# An antibody Fv against a NUDIX domain-containing protein

The target is a NUDIX domain-containing protein from Lactobacillales, possibly just one domain of it.

Target sequence: MRARVIIYNPKLDSILLIHRKKNGRDYWVIPGGGAKNQETPTQTAIREIKEELDLDFVPQELSSIFEIAEEDEVQKVFLLKPI

The site spans a helix bearing T42, Q43, I46, R47 and K50, the loop from D54 to V58, a helical turn from P59 to E61, and the end of the chain, L80 to I83.

Starting Fv: VH: QVQLQESGPGLVAPSQSLSITCTVSGFPLSDYILNWVRQPPGKGLEWLGMILRSGNTFYNSALKSRLSISKDNSKSQVFLKMNSLHTDDTARYYCARLEYNALAYWGQGTTVTVSS VL: DIVLTQSPASLSASVGETVTITCRASGNVDNFLAWYQQKQGKSPQLLVYYAKDLYDGVPSRFSGSGSGTQYSLKINSLQPDDFGSYYCQHNKKGLTFGGGTKLEIK

The predicted pose of the binder on its target:
Amino acid sequence: MRARVIIYNPKLDSILLIHRKKNGRDYWVIPGGGAKNQETPTQTAIREIKEELDLDFVPQELSSIFEIAEEDEVQKVFLLKPI
Amino acid sequence: QVQLQESGPGLVAPSQSLSITCTVSGFPLSDYILNWVRQPPGKGLEWLGMILRSGNTFYNSALKSRLSISKDNSKSQVFLKMNSLHTDDTARYYCARLEYNALAYWGQGTTVTVSS
Amino acid sequence: DIVLTQSPASLSASVGETVTITCRASGNVDNFLAWYQQKQGKSPQLLVYYAKDLYDGVPSRFSGSGSGTQYSLKINSLQPDDFGSYYCQHNKKGLTFGGGTKLEIK
Repeated sequence: MRARVIIYNPKLDSILLIHRKKNGRDYWVIPGGGAKNQETPTQTAIREIKEELDLDFVPQELSSIFEIAEEDEVQKVFLLKPI
Repeated sequence: QVQLQESGPGLVAPSQSLSITCTVSGFPLSDYILNWVRQPPGKGLEWLGMILRSGNTFYNSALKSRLSISKDNSKSQVFLKMNSLHTDDTARYYCARLEYNALAYWGQGTTVTVSS
Repeated sequence: DIVLTQSPASLSASVGETVTITCRASGNVDNFLAWYQQKQGKSPQLLVYYAKDLYDGVPSRFSGSGSGTQYSLKINSLQPDDFGSYYCQHNKKGLTFGGGTKLEIK
């Protein structure tokens, strides 16, 4: 299971993306990552965003909006309420 | 370098209102989530509420009708107001900054005594 | 609301002993669990967050464990400075503290 958090900037009418460079590949992803241990999707989202962006938020700031089934995992997608 | 300092009235009469100010330094208040916690003498910790970066608030459900939390980012100040005080509201009142969904930084607290 | 029940309420131990304090939640708190130490007359200090992660500067003789509704704080080789009160806390559905455990010198 992986969690992704859409962080919308209304001033720029844009969402935040993370630039990745791996094995000669160059791509952009919505912030997030894979669950550790027995994490729920919400805990994965909170931990991954803290690690990637140094941003603390509480569970009540997340809205679950959809899931995406990918080749080998389900992606749980959240919206972070405006800060 | 991160510092939080509470300032309150010390002694307040029952039925009156309590106002406490948390002044922060070493970080921009607009970027963080602040919490209020109290501790009655000889008792445990009780969370009162939090104020999010957005200014939205969440409160302890048992106390919600009496609590108001606000802030002024430009003054680096967070405010707690509690109405209709009882002697049971005698406690040390702390402000604390959230990190890792825990309270990582605490002020020294300020004692409020509710007595006639 | 999710209630946290700490056990034991008080505990006596000697320097050098290993102790374990438990925290049981009335519902799944999804490892949004923290542990605090509070010495007499002082503000609480964060020890553990996310159930298992040590906060910066906390000695490695402290460790957190557990998942779901059952959590523990273990203190290996007690030092004189470790005596005081310990609290668990969750932030799943509002922030809530356990009732505390007082750790006293034997």

Binder residues carry H: (heavy) or L: (light) and are numbered sequentially along each chain; unprefixed residues are the target's. All structures and binding outcomes here are computed, not measured. Each mutant is built on and compared with the reference, the best design so far.

## The light-chain loops and CDR-H3

If we make L:K93D, do we lose predicted affinity? No, it stays about level, and the reference stands. Lysine and aspartate at this CDR-L3 position both only graze Q60, which may be why reversing the charge matters so little.

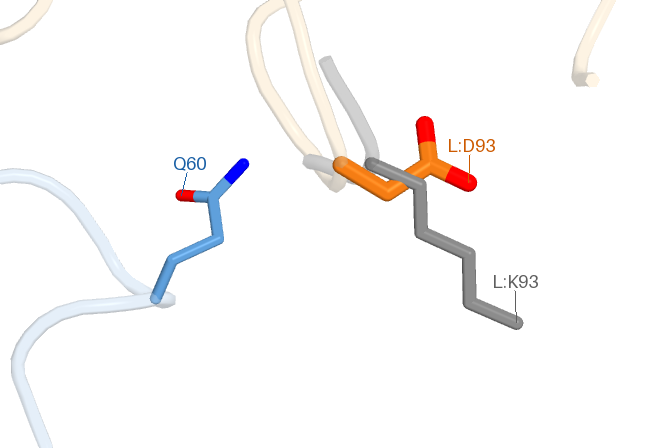
L:K93D beside Q60, with the old side chain gray, the new one orange and target residues blue. Dashes in these pictures mark polar contacts in a single prediction; the description keeps to bonds found in a majority of the models.

Claim: the H:I33L, H:Y100T mutant is a better predicted binder. Agree or disagree? Disagree; it is predicted to bind worse and is dropped. Either residue at H:33, in CDR-H1, merely skims the target. In CDR-H3, threonine keeps the backbone hydrogen bond to D56 but loses tyrosine's packing against K50, a plausible cost of removing the ring.

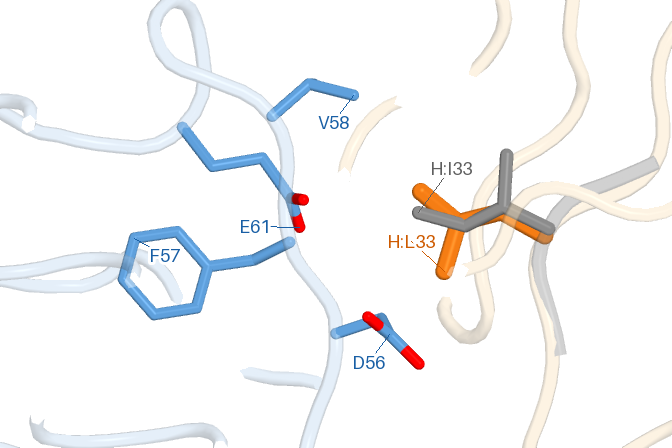
H:I33L with D56, F57, V58 and E61.

Could H:N56D, H:Y100H, H:N101T and L:K92Y together boost binding? Yes, predicted binding improves, and this mutant becomes the reference. Histidine retains both the K50 packing and the backbone bond to D56. H:T101 trades a hydrogen bond to the F57 backbone for packing on I46, while L:Y92 rests against P59, which lysine only brushed. Both plausibly suit these nonpolar side chains. H:56, in CDR-H2, has no steady contact before or after. Elsewhere, L:D30 gains hydrogen bonds to T40 and Q43. No single replacement can take the credit.

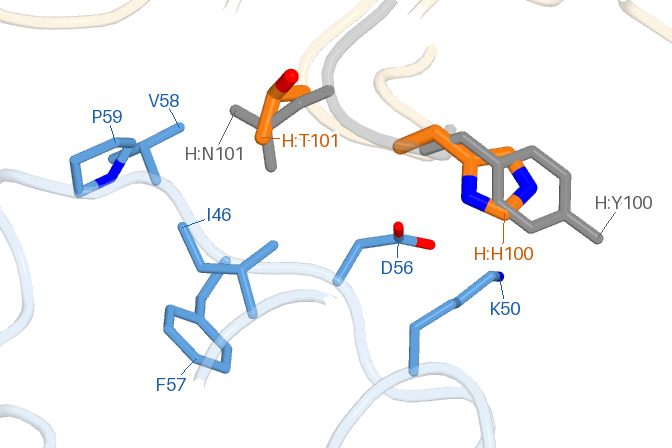
H:N101T and H:Y100H with I46, K50, D56, F57, V58 and P59.

Is H:E99Q with L:Y92S deleterious? Yes, predicted binding falls sharply, and both are discarded. Neutral glutamine avoids the like charge of D56 but forfeits the salt bridge to K50, and little serine hardly reaches P59. Either loss could be responsible.

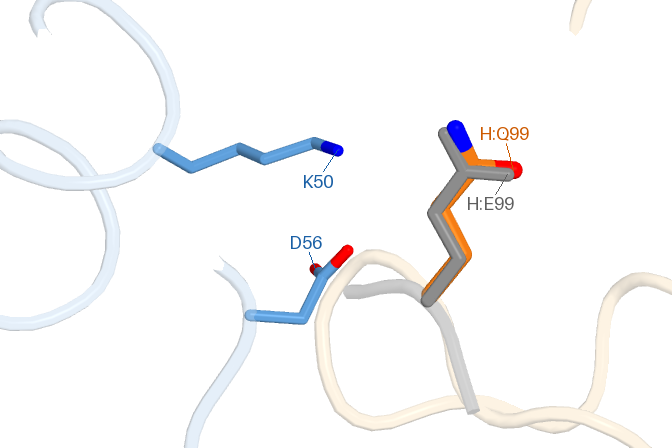
H:E99Q with K50 and D56.

Does the H:H100K, L:D30N mutant hold onto the target as well as the reference? No, it is predicted to hold far less well and is set aside. No reliable pose emerges, so explanations are tentative. Lysine would put a positive charge where histidine packs on K50, and asparagine could weaken the hydrogen bonds from CDR-L1 to T40 and Q43.

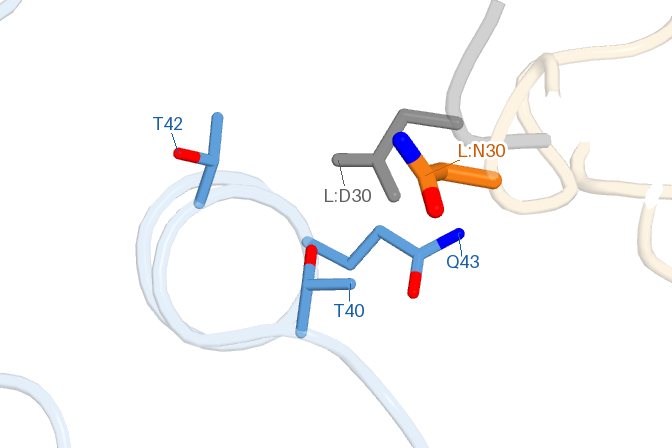
L:D30N with T40, T42 and Q43.

## The heavy-chain loops and their neighbors

Is H:F58L with L:N91T likely to hurt the interaction? No, the pair is predicted to help, and it enters the reference. Leucine in CDR-H2 only grazes Q60, where phenylalanine packed, and threonine in CDR-L3 stays as marginal near V58 and P59 as asparagine was. The contacts do not explain the gain.

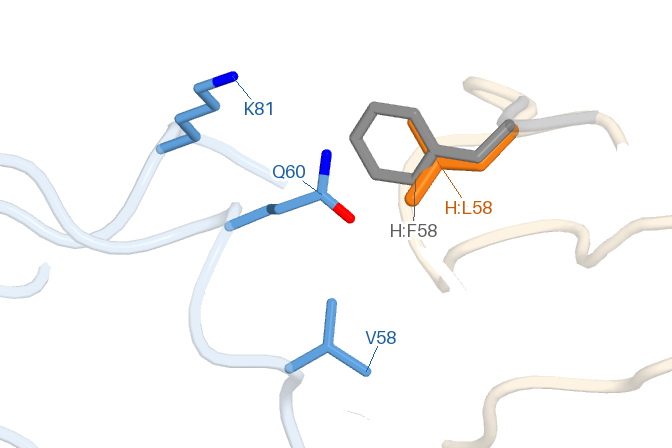
H:F58L with V58, Q60 and K81.

If we make H:L98T and H:E99R, do we lose predicted affinity? Yes, a great deal, so neither is kept. The smaller, more polar threonine gives up leucine's packing on V58. Arginine turns the salt bridge with K50 into a meeting of positive charges. Together with the glutamine mutant, this suggests that H:99 needs an acid despite the target's nearby aspartates.

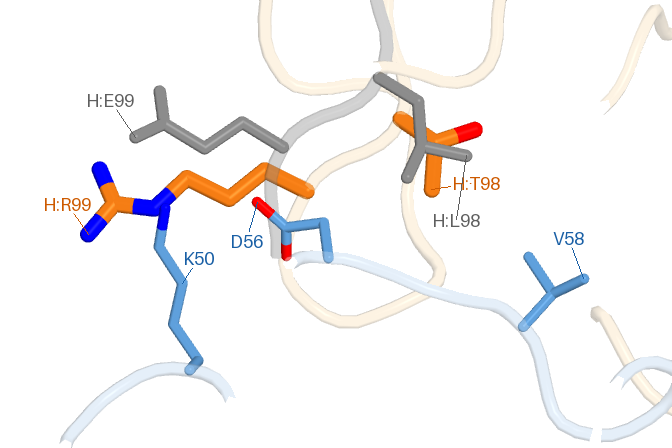
H:E99R and H:L98T with K50, D56 and V58.

Claim: H:S54P with L:D30L makes a better predicted binder. Agree or disagree? Disagree; it is predicted to be far worse, and the reference stays. The complex cannot be placed with confidence. Proline may distort CDR-H2 where serine meets I83, and leucine's side chain cannot hydrogen-bond to T40 or Q43.

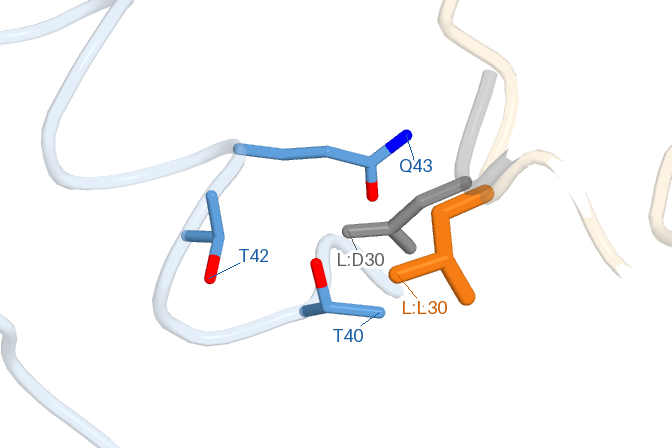
L:D30L with T40, T42 and Q43.

Could H:L58K, H:E99R, L:F32W and L:G94R boost binding? No, predicted binding drops steeply, and all are rejected. With no dependable pose, we can only reason from the reference. Arginine at H:99 again removes the partner of K50, and tryptophan may crowd the spot where L:F32 meets T42, Q43, I46 and P59. The other replacements add positive charge near Q60.

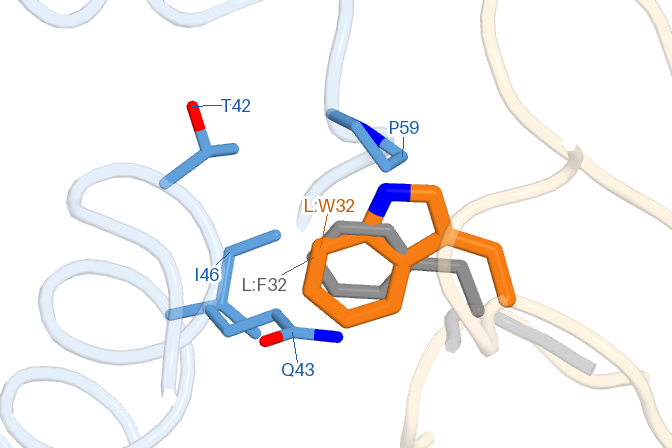
L:F32W with T42, Q43, I46 and P59.

Is H:S30A deleterious? No, it is predicted to be advantageous and joins the reference. Neither serine nor alanine makes a steady target contact from this CDR-H1 position, so the contacts offer no reason for the benefit.

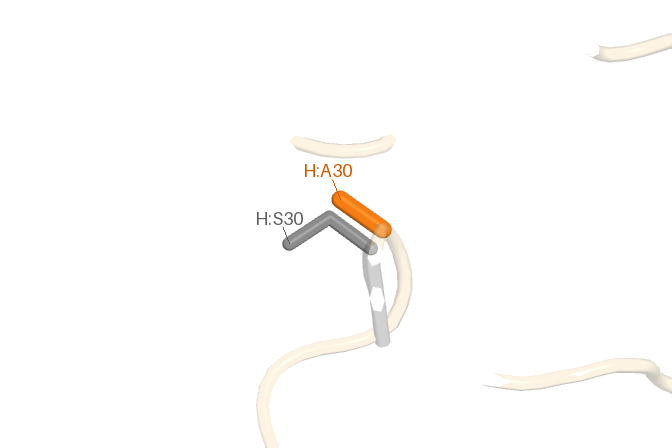
H:S30A, with no target residue close enough to be drawn.

Does the H:D56N mutant hold on as well as the reference? No, its predicted hold is much weaker, so aspartate stays. Although H:D56 had no steady partner when introduced, it now packs against K81 and forms a salt bridge with it. Asparagine loses that contact. Since the side chains are similar in size and nothing else is replaced, the charge is probably what counts.

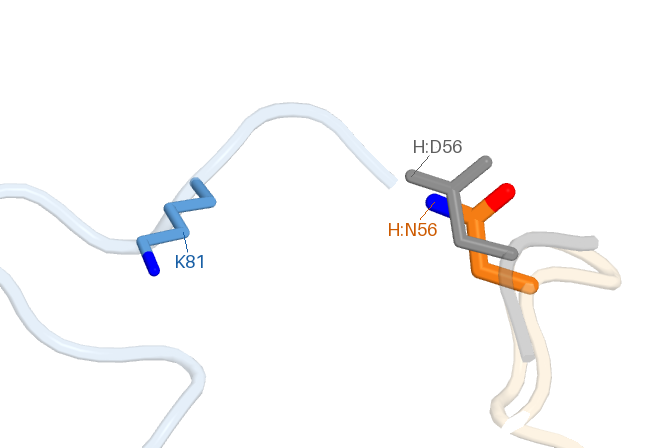
H:D56N with K81.

Is H:T101A likely to hurt the interaction? Yes, it is predicted to hurt badly, and threonine is retained. Alanine no longer reaches I46 and only brushes D56, while L:D30 loses its hold on Q43. Threonine's branched side chain seems to fill space against the helix and may help seat the light chain.

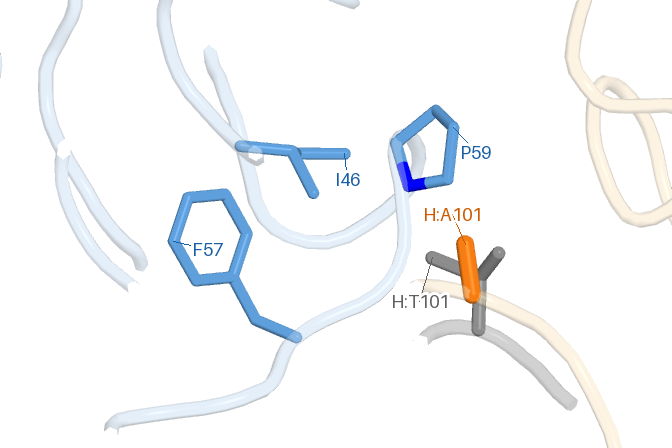
H:T101A with I46, F57 and P59.

## CDR-H2 and the light-chain contacts

If we make H:S54D and L:G94S, do we lose predicted affinity? Yes, heavily, and the reference is unchanged. Aspartate exchanges packing on I83 for a salt bridge to K81, while serine loses glycine's backbone hydrogen bond to Q60. Heavy-chain packing on F57, V58 and E61 also goes. The new charge pair evidently cannot offset the combined disruption.

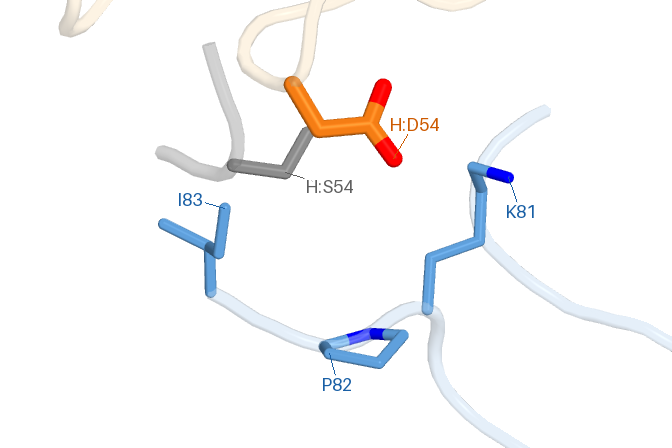
H:S54D with K81, P82 and I83.

Claim: H:L52E, L:D30E, L:F32A and L:Y92L give a better predicted binder. Agree or disagree? Disagree; predicted binding is far worse, and none is adopted. The pose shifts. H:E52 pairs with K81 but lies beside the like-charged E61, and L:E30 keeps only a backbone bond to Q43. Alanine abandons phenylalanine's broad contact with the helix, and L:L92 only skims P59 and Q60. Losing both aromatic rings is a plausible contributor.

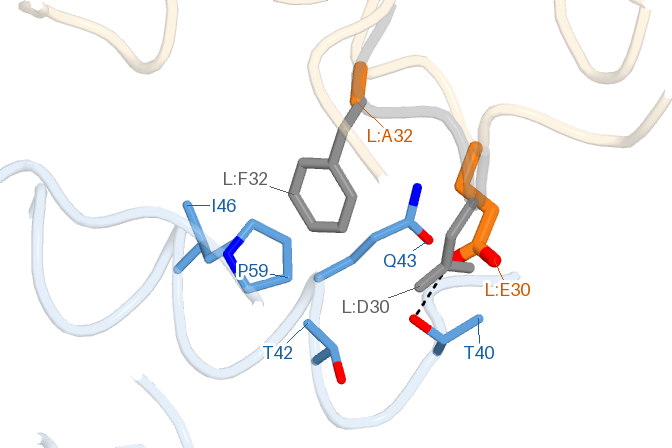
L:D30E and L:F32A with T40, T42, Q43, I46 and P59.

Could H:L52V with L:G94Y boost binding? No, predicted binding is greatly reduced, so the reference remains. Valine still packs on E61, as leucine did. Tyrosine loses the backbone bond to Q60, although L:K93 picks one up, and contacts with I83, V58 and T40 lapse elsewhere. CDR-L3 may need glycine's flexibility, but no mutant tests this alone.

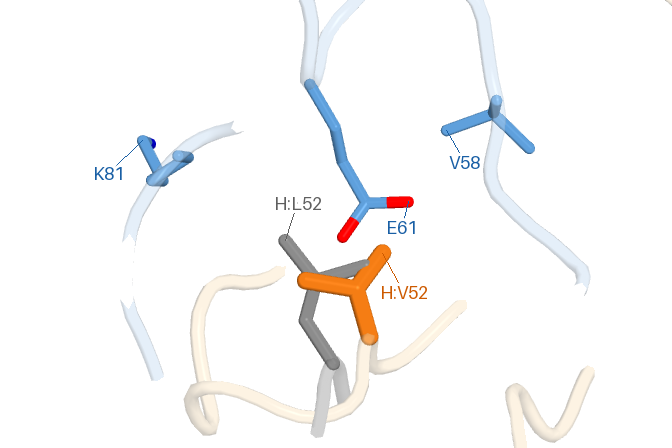
H:L52V with V58, E61 and K81.

Is the combination of H:R53L, H:S54A, H:L98P and L:Y50N deleterious? Yes, severely so in the prediction, and it is discarded. No trustworthy pose is found. In the reference, these positions pack on L55, I83, V58 and I46. Shorter side chains could lose that packing, and proline could bend CDR-H3.

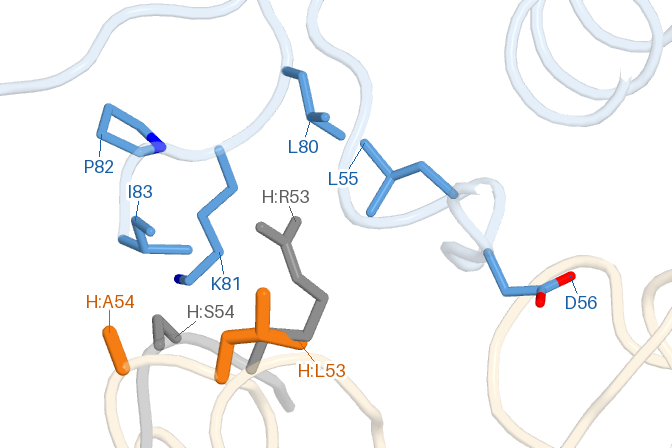
H:R53L and H:S54A, laid onto the reference's pose, with L55, D56, L80, K81, P82 and I83.

## The whole interface

The best design overall is the reference that emerges from H:S30A, which also carries H:N56D, H:F58L, H:Y100H, H:N101T, L:N91T and L:K92Y. It is predicted to bind far better than the starting Fv, with a confidently modelled interface.

Final Fv: VH: QVQLQESGPGLVAPSQSLSITCTVSGFPLADYILNWVRQPPGKGLEWLGMILRSGDTLYNSALKSRLSISKDNSKSQVFLKMNSLHTDDTARYYCARLEHTALAYWGQGTTVTVSS VL: DIVLTQSPASLSASVGETVTITCRASGNVDNFLAWYQQKQGKSPQLLVYYAKDLYDGVPSRFSGSGSGTQYSLKINSLQPDDFGSYYCQHTYKGLTFGGGTKLEIK

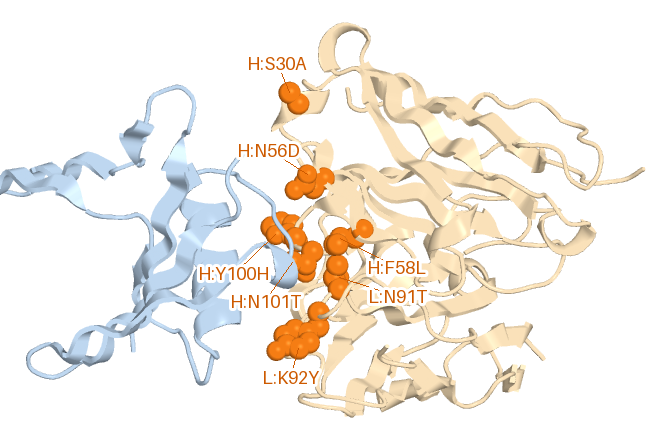
The final complex, with the target pale blue, the binder pale orange and side chains that differ from the start as orange spheres.

The predictions most clearly favor an aspartate at H:56 facing K81 and a threonine at H:101 against I46, each supported by a single replacement. Alanine is also preferred to serine at H:30, for no evident reason.

The remaining preferences rest on combined replacements and are less certain. K50 appears to want an acid at H:99 and a ring at H:100. The helix and P59 suit aromatics at L:32 and L:92, with aspartate at L:30 bonding to T40 and Q43. Glycine at L:94 offers its backbone to Q60. Leucines at H:52 and H:98 cover E61 and V58, while H:R53 and H:S54 meet I83.

The predictions argue against positive charge facing K50, shrinking the side chains that cover I46 and P59, prolines in the contacting heavy-chain loops, and extra salt bridges to K81 that come at the expense of existing packing.